# Reading substitutions in a minibinder for cytochrome c

The binder covers a largely helical face of cytochrome c from Haliea sp., where small and nonpolar side chains are bordered by loops bearing charged ones. It is a 66-residue minibinder with two helices and a C-terminal tail. Every structure and binding effect described here is computed, not measured.

Target sequence: MPALSKATRTLACVTALTLAPLATAHMDEKEPLQSYRQSYFALLAANFGPLGAMAQGDMPWNDEMVQLFAADLQSVSSLNLMRGFAEGSERGTTRAKPEIWENLNDFEAKLQDMRDAVDGLSAVAASGDREQIAQQIGAVGQACKACHDDYKSKDYLY

Starting binder: SAEERAEAMYQALKRFLYVQFLILFRKKLEEDGDDGISDEELKAMIKEKVDRYIEKHKDFFKVLDL

Predicted structure:
């Protein structure tokens, strides 16, 4: 019994390791357009998160870092997100509401509202006017929320 | 799965944000003339504040579920 128990534990460890690569493979292969839009949103969050933190007083303000994140946020926002929402990409496990694919013109208009807000932030990012910059960071946040309220589900849809 | 992918990307995003916030605090200390604190000491000092901020905005940062 002890030898069988040891072999069983060893086999279980090997099995667990092989299952981890399978899970990783599933992340990459089945929904490439979802993977594209997830990457887009990750880069937006990576650059907007620090801006929001500084504007709210949660993290130390730094003028140079504000300019860095605003420039990168603008660059990301200009990328073609709509390629990640092409026909047929509504399938799978996602929190993207199916209404996006039924209302592509409105969805794209809200995306453009976010880009316009980001452009407004970029226009003042080097001003050194912390209050004006923080106000524009808030405007970007409101544009993000407006789209999420209409098109992001609380739960995964499948 | 899409859920596993989103979680992995969220963890990577959290690590990136942690680095950015560490940079912000380091720059603040330099502006204040206090550059005797090691990176390890600074990480310890800000850990709870950074964790609270990320948790406060978890739903925003988990936008990767789309």
């Amino acid at each position: 019994m002890p030898a069988l128990s040891k072999a069983t534990r060893t086999l279980a460890c090997v099995t667990a390791l092989t299952l981890a690569p399978l899970a990783t493979a599933h992340m990459d292969e089945k929904e490439p357009l979802q993977s594209y839009r997830q990457s887009y949103f990750a880069l937006l969050a990576a650059n907007f998160g620090p801006l929001g933190a500084m504007a709210q007083g949660d993290m130390p303000w730094n003028d140079e870092m504000v300019q860095l994140f605003a420039a990168d946020l603008q660059s990301v926002s200009s990328l073609n997100l709509m390629r990640g929402f092409a026909e047929g990409s509504e399938r799978g496990t996602t929190r993207a509401k199916p209404e996006i694919w039924e209302n592509l013109n409105d969805f794209e208009a809200k995306l453009q509202d976010m880009r316009d807000a980001v452009d407004g932030l970029s226009a003042v990012a080097a001003s050194g006017d912390r209050e004006q910059i923080a106000q524009q960071i808030g405007a970007v946040g409101q544009a993000c929320k407006a789209c999420h309220d209409d098109y992001k589900s609380k739960d995964y849809l499948y | 799965s899409a859920e596993e992918r989103a979680e992995a990307m969220y963890q990577a995003l959290k690590r990136f944000l942690y680095v950015q916030f560490l940079i912000l605090f380091r720059k603040k200390l330099e502006e204040d003339g206090d550059d005797g604190i090691s990176d390890e000491e600074l990480k310890a000092m800000i850990k709870e504040k950074v964790d609270r901020y990320i948790e406060k905005h978890k739903d925003f940062f988990k936008v990767l579920d789309l």

Each variant is made from, and compared with, the baseline, meaning the best design so far. Substitutions always refer to the binder.

## 1. K49S

Is K49S, in the second helix, a good or bad idea for binding?

Result: A bad idea; predicted binding drops sharply. K49 hydrogen-bonds to the backbone of target D58, whereas serine only grazes that residue. The long lysine probably supplies the reach needed to hold this target loop.

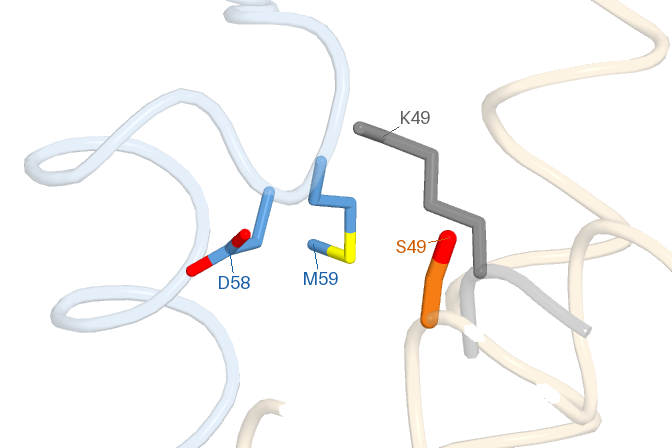
K49S near target D58 and M59, with the old side chain gray, the new one orange and target residues blue. Here and below, any dashes link polar atoms that lie close in one sampled model; some don't hold up in repeat predictions, and the text doesn't count them.

## 2. K27H

Should K27H, in the first helix, bind the target worse than the baseline?

Result: Yes, it is predicted to bind worse. K27 rests against target M65, and histidine trades that contact for a hydrogen bond to target N62. Binder A2 and F61 also lose packing. The new bond apparently does not repay these losses.

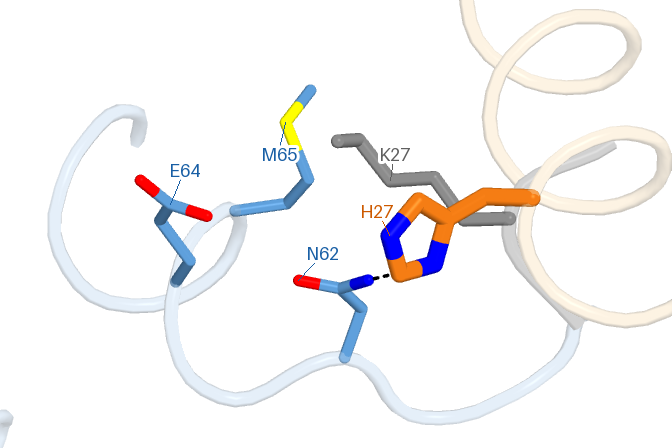
K27H with target N62, E64 and M65.

## 3. D65V

In the model, does D65V, in the tail, tighten or loosen the complex?

Result: It loosens the modelled complex greatly. D65 packs against target R95 and Y156, forming a salt bridge and a backbone hydrogen bond with the arginine and a hydrogen bond with the tyrosine. Valine gives all this up for a backbone hydrogen bond to target Q38. A nonpolar side chain seems poorly suited to this charged site.

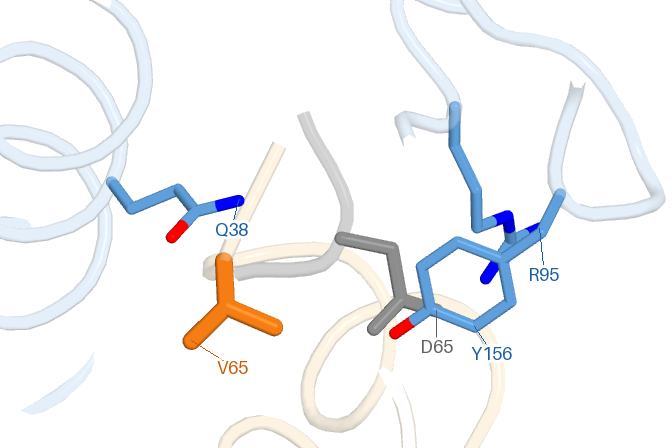
D65V with target Q38, R95 and Y156.

## 4. L17Q

Is L17Q, in the first helix, expected to keep, gain or lose binding?

Result: It is expected to lose a great deal. Both leucine and glutamine pack against target P50, so the contacts alone do not explain the drop. One possibility is that burying a polar amide against the proline ring costs it hydrogen bonds with water.

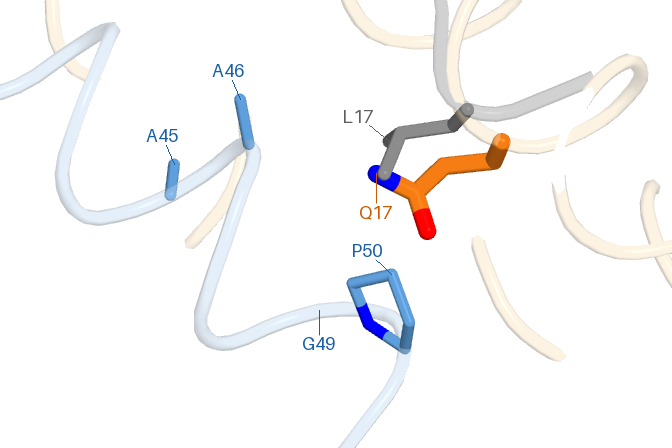
L17Q with target A45, A46, G49 and P50.

## 5. R5V/L66H

Is R5V/L66H, which alters both ends of the binder, a good or bad idea?

Result: A bad idea, with a large fall in predicted affinity. V5 lacks the hydrogen bond R5 makes to target Q38. H66 keeps the backbone hydrogen bonds to target R37 and T94 but loses leucine's packing against target F41, R95, A96 and K152. Either loss could matter, and this variant cannot separate them.

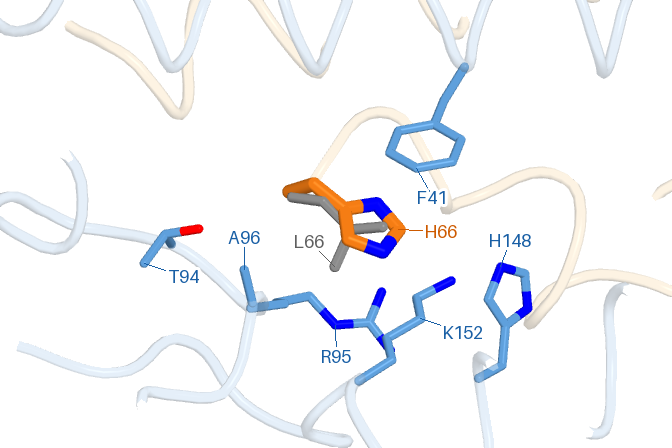
L66H with target F41, T94, R95, A96, H148 and K152.

## 6. K56E

Should K56E, in the second helix, bind worse than the baseline?

Result: Yes, the prediction is for weaker binding. K56 forms a salt bridge with target D58. Glutamate removes the bridge and places a negative charge beside that aspartate, where the two acids probably repel each other.

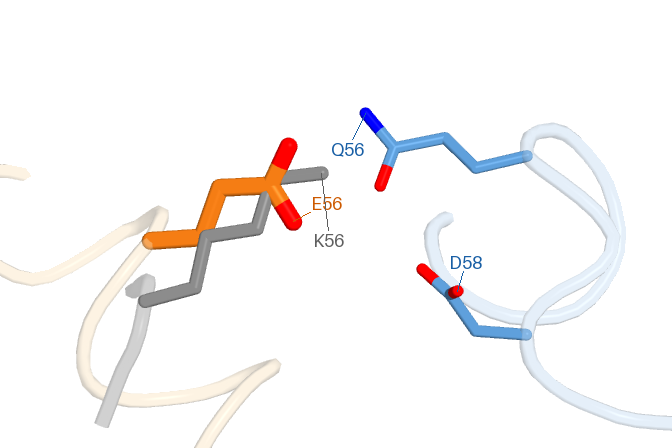
K56E with target Q56 and D58.

## 7. L64T

Does L64T, in the tail, tighten or loosen the modelled complex?

Result: It tightens the modelled complex, and L64T joins the baseline. Threonine keeps the backbone hydrogen bond to target Q38 but gives up leucine's packing against target F41 and A42. Meanwhile, the backbones of binder K62 and L66 gain hydrogen bonds to target R95 and Q34, respectively, and binder F60 reaches target C144. The smaller, more polar residue may let the tail settle more favorably.

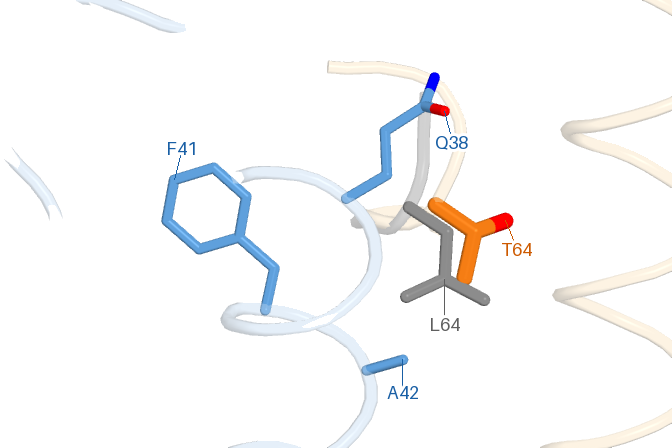
L64T with target Q38, F41 and A42.

## 8. D65T

Is D65T expected to keep, gain or lose binding?

Result: It is expected to lose binding heavily. Threonine preserves the packing against target R95 and Y156 and the backbone hydrogen bond to R95, but it cannot form the salt bridge. The newly acquired backbone bonds of binder K62 and L66 also disappear. Taken with D65V, this suggests that polarity without negative charge is insufficient, although the branched shape shared by valine and threonine could contribute.

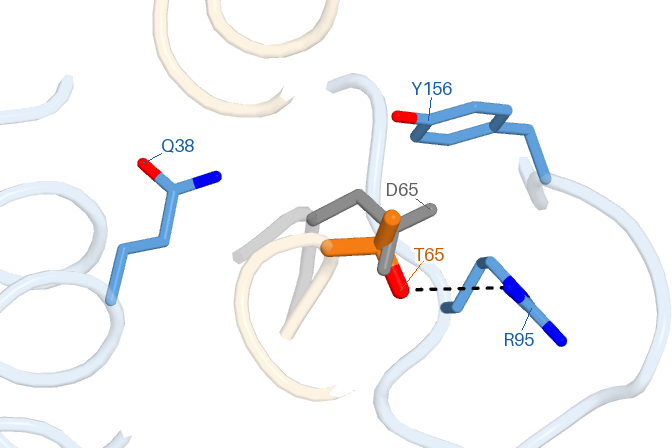
D65T with target Q38, R95 and Y156.

## 9. V63N

Is V63N, in the tail, a good or bad idea for binding?

Result: A bad idea; computed affinity falls. V63 lies against target F41, while asparagine leaves that ring and contacts target K152 instead. The aromatic surface likely favors a nonpolar partner.

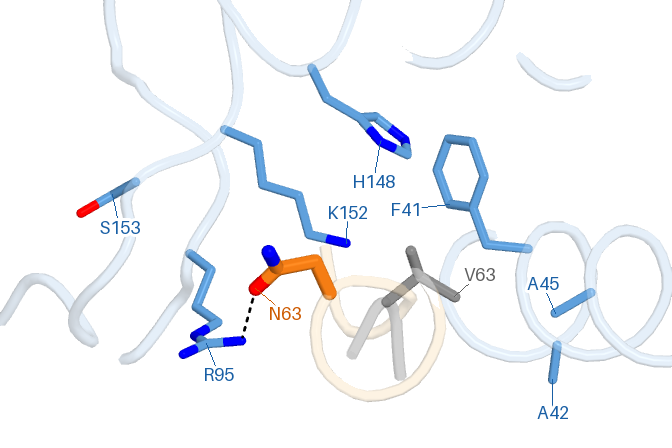
V63N with target F41, H148, K152 and nearby residues.

## 10. R5M

Should R5M, early in the first helix, bind worse than the baseline?

Result: No, predicted binding is about the same, and R5 stays. In this baseline the arginine only brushes target E31, Q34 and S35, and methionine packs against target K30. The position seems to contribute little here. That casts suspicion on L66H in variant 5, though valine and a different baseline were involved there.

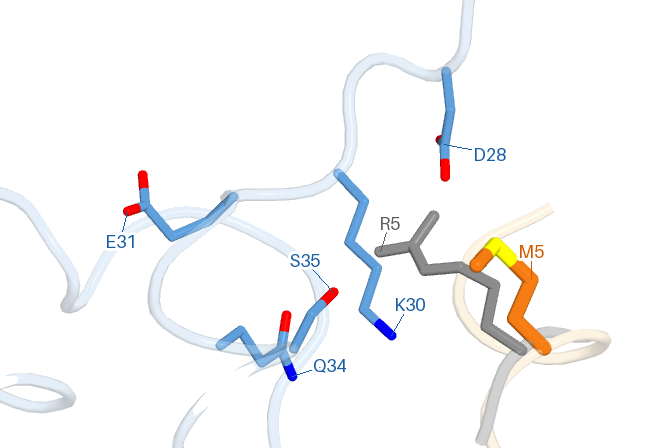
R5M with target K30, E31, Q34 and S35.

## 11. D65E

In the model, does D65E tighten or loosen the complex?

Result: Neither; modelled binding is essentially unchanged, and D65 stays. Like aspartate, glutamate makes the salt bridge and backbone hydrogen bond to target R95 and packs against R95 and Y156. Set beside valine and threonine, it suggests that an acidic group matters more than exact side-chain length.

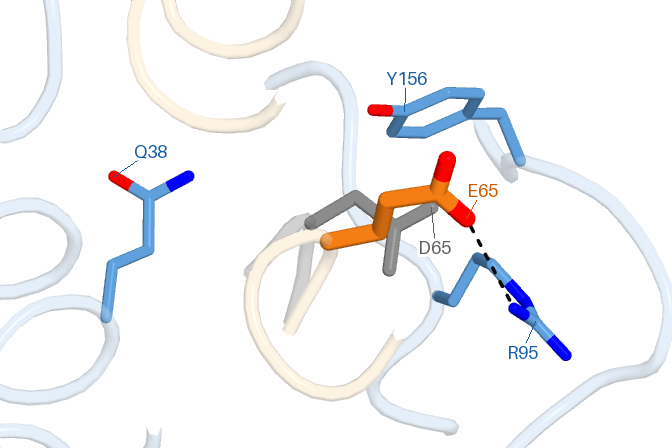
D65E with target Q38, R95 and Y156.

## 12. K56R

Is K56R expected to keep, gain or lose binding?

Result: It is expected to keep it, leaving the baseline as it is. Arginine retains lysine's salt bridge with target D58 and adds a hydrogen bond to target Q56. The extra bond brings no evident predicted benefit.

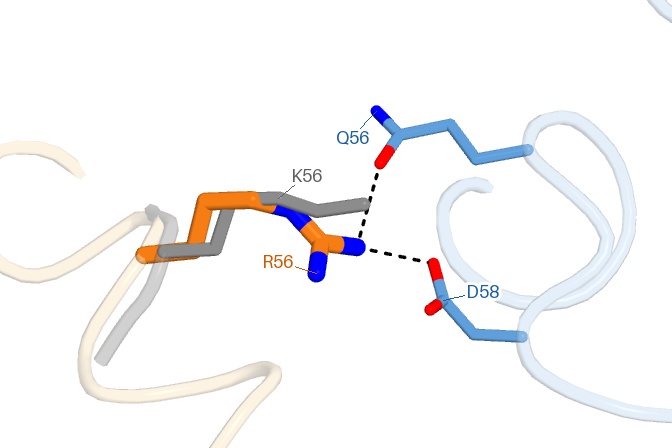
K56R with target Q56 and D58.

## 13. K56S

Is K56S a good or bad idea for binding?

Result: Neither, really. Predicted binding holds steady, and K56 stays. Serine loses the salt bridge to target D58 and makes no lasting contact with the target. The bridge therefore looks dispensable, and the penalty for K56E, on the earlier baseline, more likely reflects repulsion than a missing positive charge.

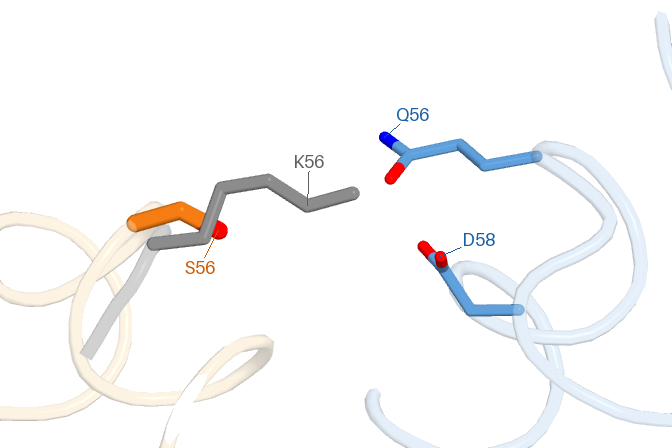
K56S with target Q56 and D58.

## 14. A6E/L24A

Should A6E/L24A, both in the first helix, bind worse than the baseline?

Result: No, it is predicted to bind better, and both substitutions join the baseline. A6 hardly reaches the target, whereas E6 forms a salt bridge with target R95 and both packs against and hydrogen-bonds to target Y156. A24 keeps leucine's contacts with target M59 and M65 but exchanges target M54 for P60. Binder A2 also gains contacts with target T93 and Y156.

The tail sits differently in this new baseline. Binder D65 now pairs with target R37, and binder L66 nestles among target F41, F85, A96, I100, F107, Y151 and K152. Charge pairing at position 6 and a closer fit at position 24 are both plausible causes of the predicted gain, but neither substitution is tested alone.

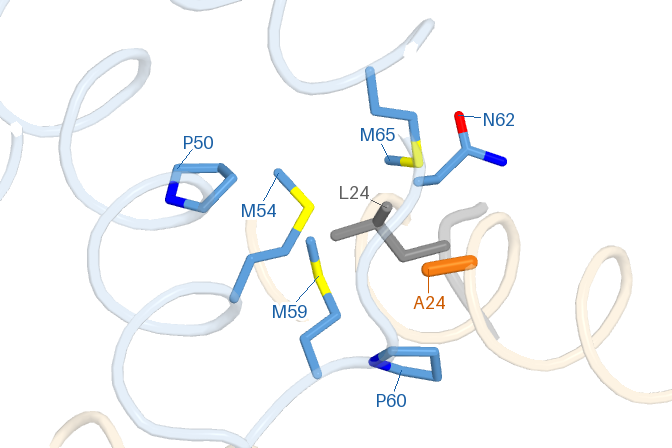
L24A with target M54, M59, P60, M65 and nearby residues.

## 15. F60M/L66I

Does F60M/L66I, in the second helix and tail, tighten or loosen the modelled complex?

Result: Neither; predicted binding is about level, and the pair is not adopted. F60 packs against target A45 and F48, and methionine shifts to F48 and G49. Compared with leucine, I66 loses target F41 and F85, picks up R95 and keeps the rest of the pocket. Both replacements are sizeable and hydrophobic, which may explain why the pair is tolerated.

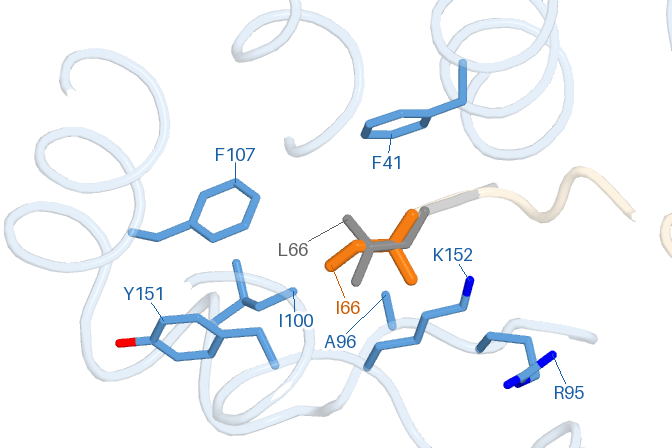
L66I, from F60M/L66I, with target F41, R95, A96, I100, F107, Y151 and K152.

## 16. A2P/L66I

Is A2P/L66I, at the two ends of the binder, expected to keep, gain or lose binding?

Result: It is expected to keep it, and the baseline stands. Proline, often comfortable at the start of a helix, preserves alanine's packing against target T93 and Y156 and its backbone hydrogen bond to Y156. I66 remains in the pocket, touching target R95 instead of F41 and Y151. Binder E6 loses its salt bridge to target R95, with no apparent net cost.

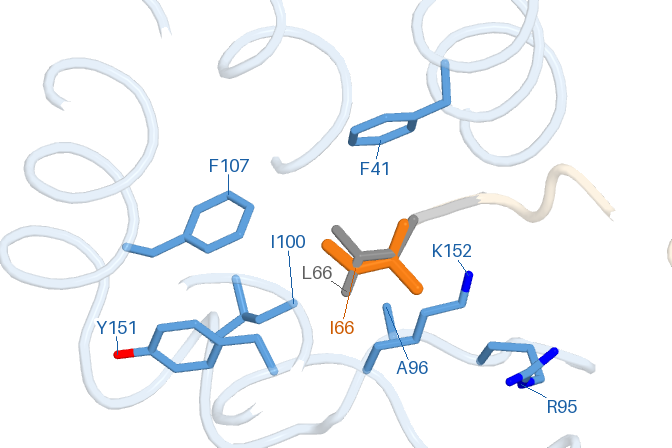
L66I, from A2P/L66I, with target F41, R95, A96, I100, F107, Y151 and K152.

## 17. L66I

Is L66I on its own a good or bad idea for binding?

Result: Neither. Computed affinity stays about the same, and L66 is retained. Isoleucine again exchanges target F41 and Y151 for R95 while staying against target F85, A96, I100, F107 and K152. The pocket seems to accept either aliphatic shape, which implies that F60M and A2P are also roughly neutral. The salt bridge from binder E6 is again absent, so it may not be the source of the predicted gain in variant 14.

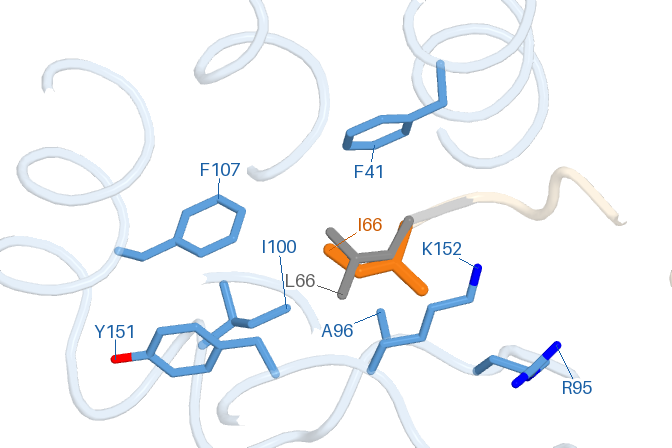
L66I with target F41, R95, A96, I100, F107, Y151 and K152.

## What this target wants from a binder

The best design overall carries A6E/L24A/L64T. It is predicted to bind far better than the starting binder, and its interface is modelled with confidence.

Final binder: SAEEREEAMYQALKRFLYVQFLIAFRKKLEEDGDDGISDEELKAMIKEKVDRYIEKHKDFFKVTDL

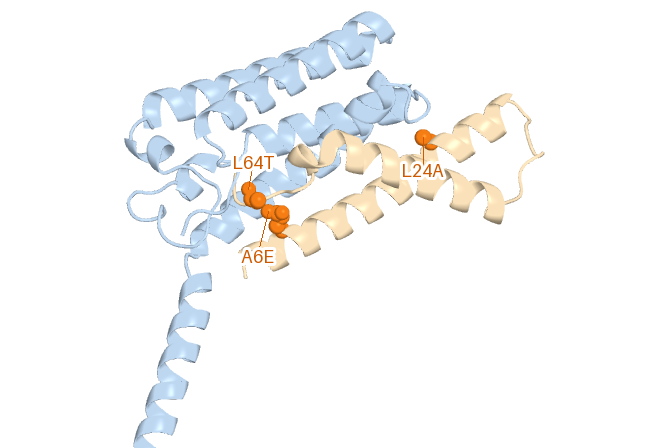
The whole final complex, with the target pale blue, the binder pale orange and the side chains that differ from the start as orange spheres.

Along the target's helical face, the predictions favor nonpolar partners: binder L17 against target P50, and binder V63 against target F41. Amide side chains lower predicted binding at both positions. Binder L13, F16, F21 and Y53 also line the interface, but none is varied. Position 60 appears to accept phenylalanine or methionine.

In the tail, the predictions favor threonine over leucine at 64, an acid at 65 and leucine or isoleucine at 66. Valine and threonine at 65 are costly, although they are tested only before that residue moves from target R95 to R37. Histidine at 66 is suspect, but never isolated.

Around the target loop containing D58 and the helix that follows, the predictions favor lysine over serine at binder position 49 and over histidine at 27. Position 56 accepts lysine, arginine or serine, but an acid beside target D58 is best avoided. Finally, glutamate at 6, facing target R95 and Y156, and alanine at 24, against target M59, P60 and M65, are favored as a pair.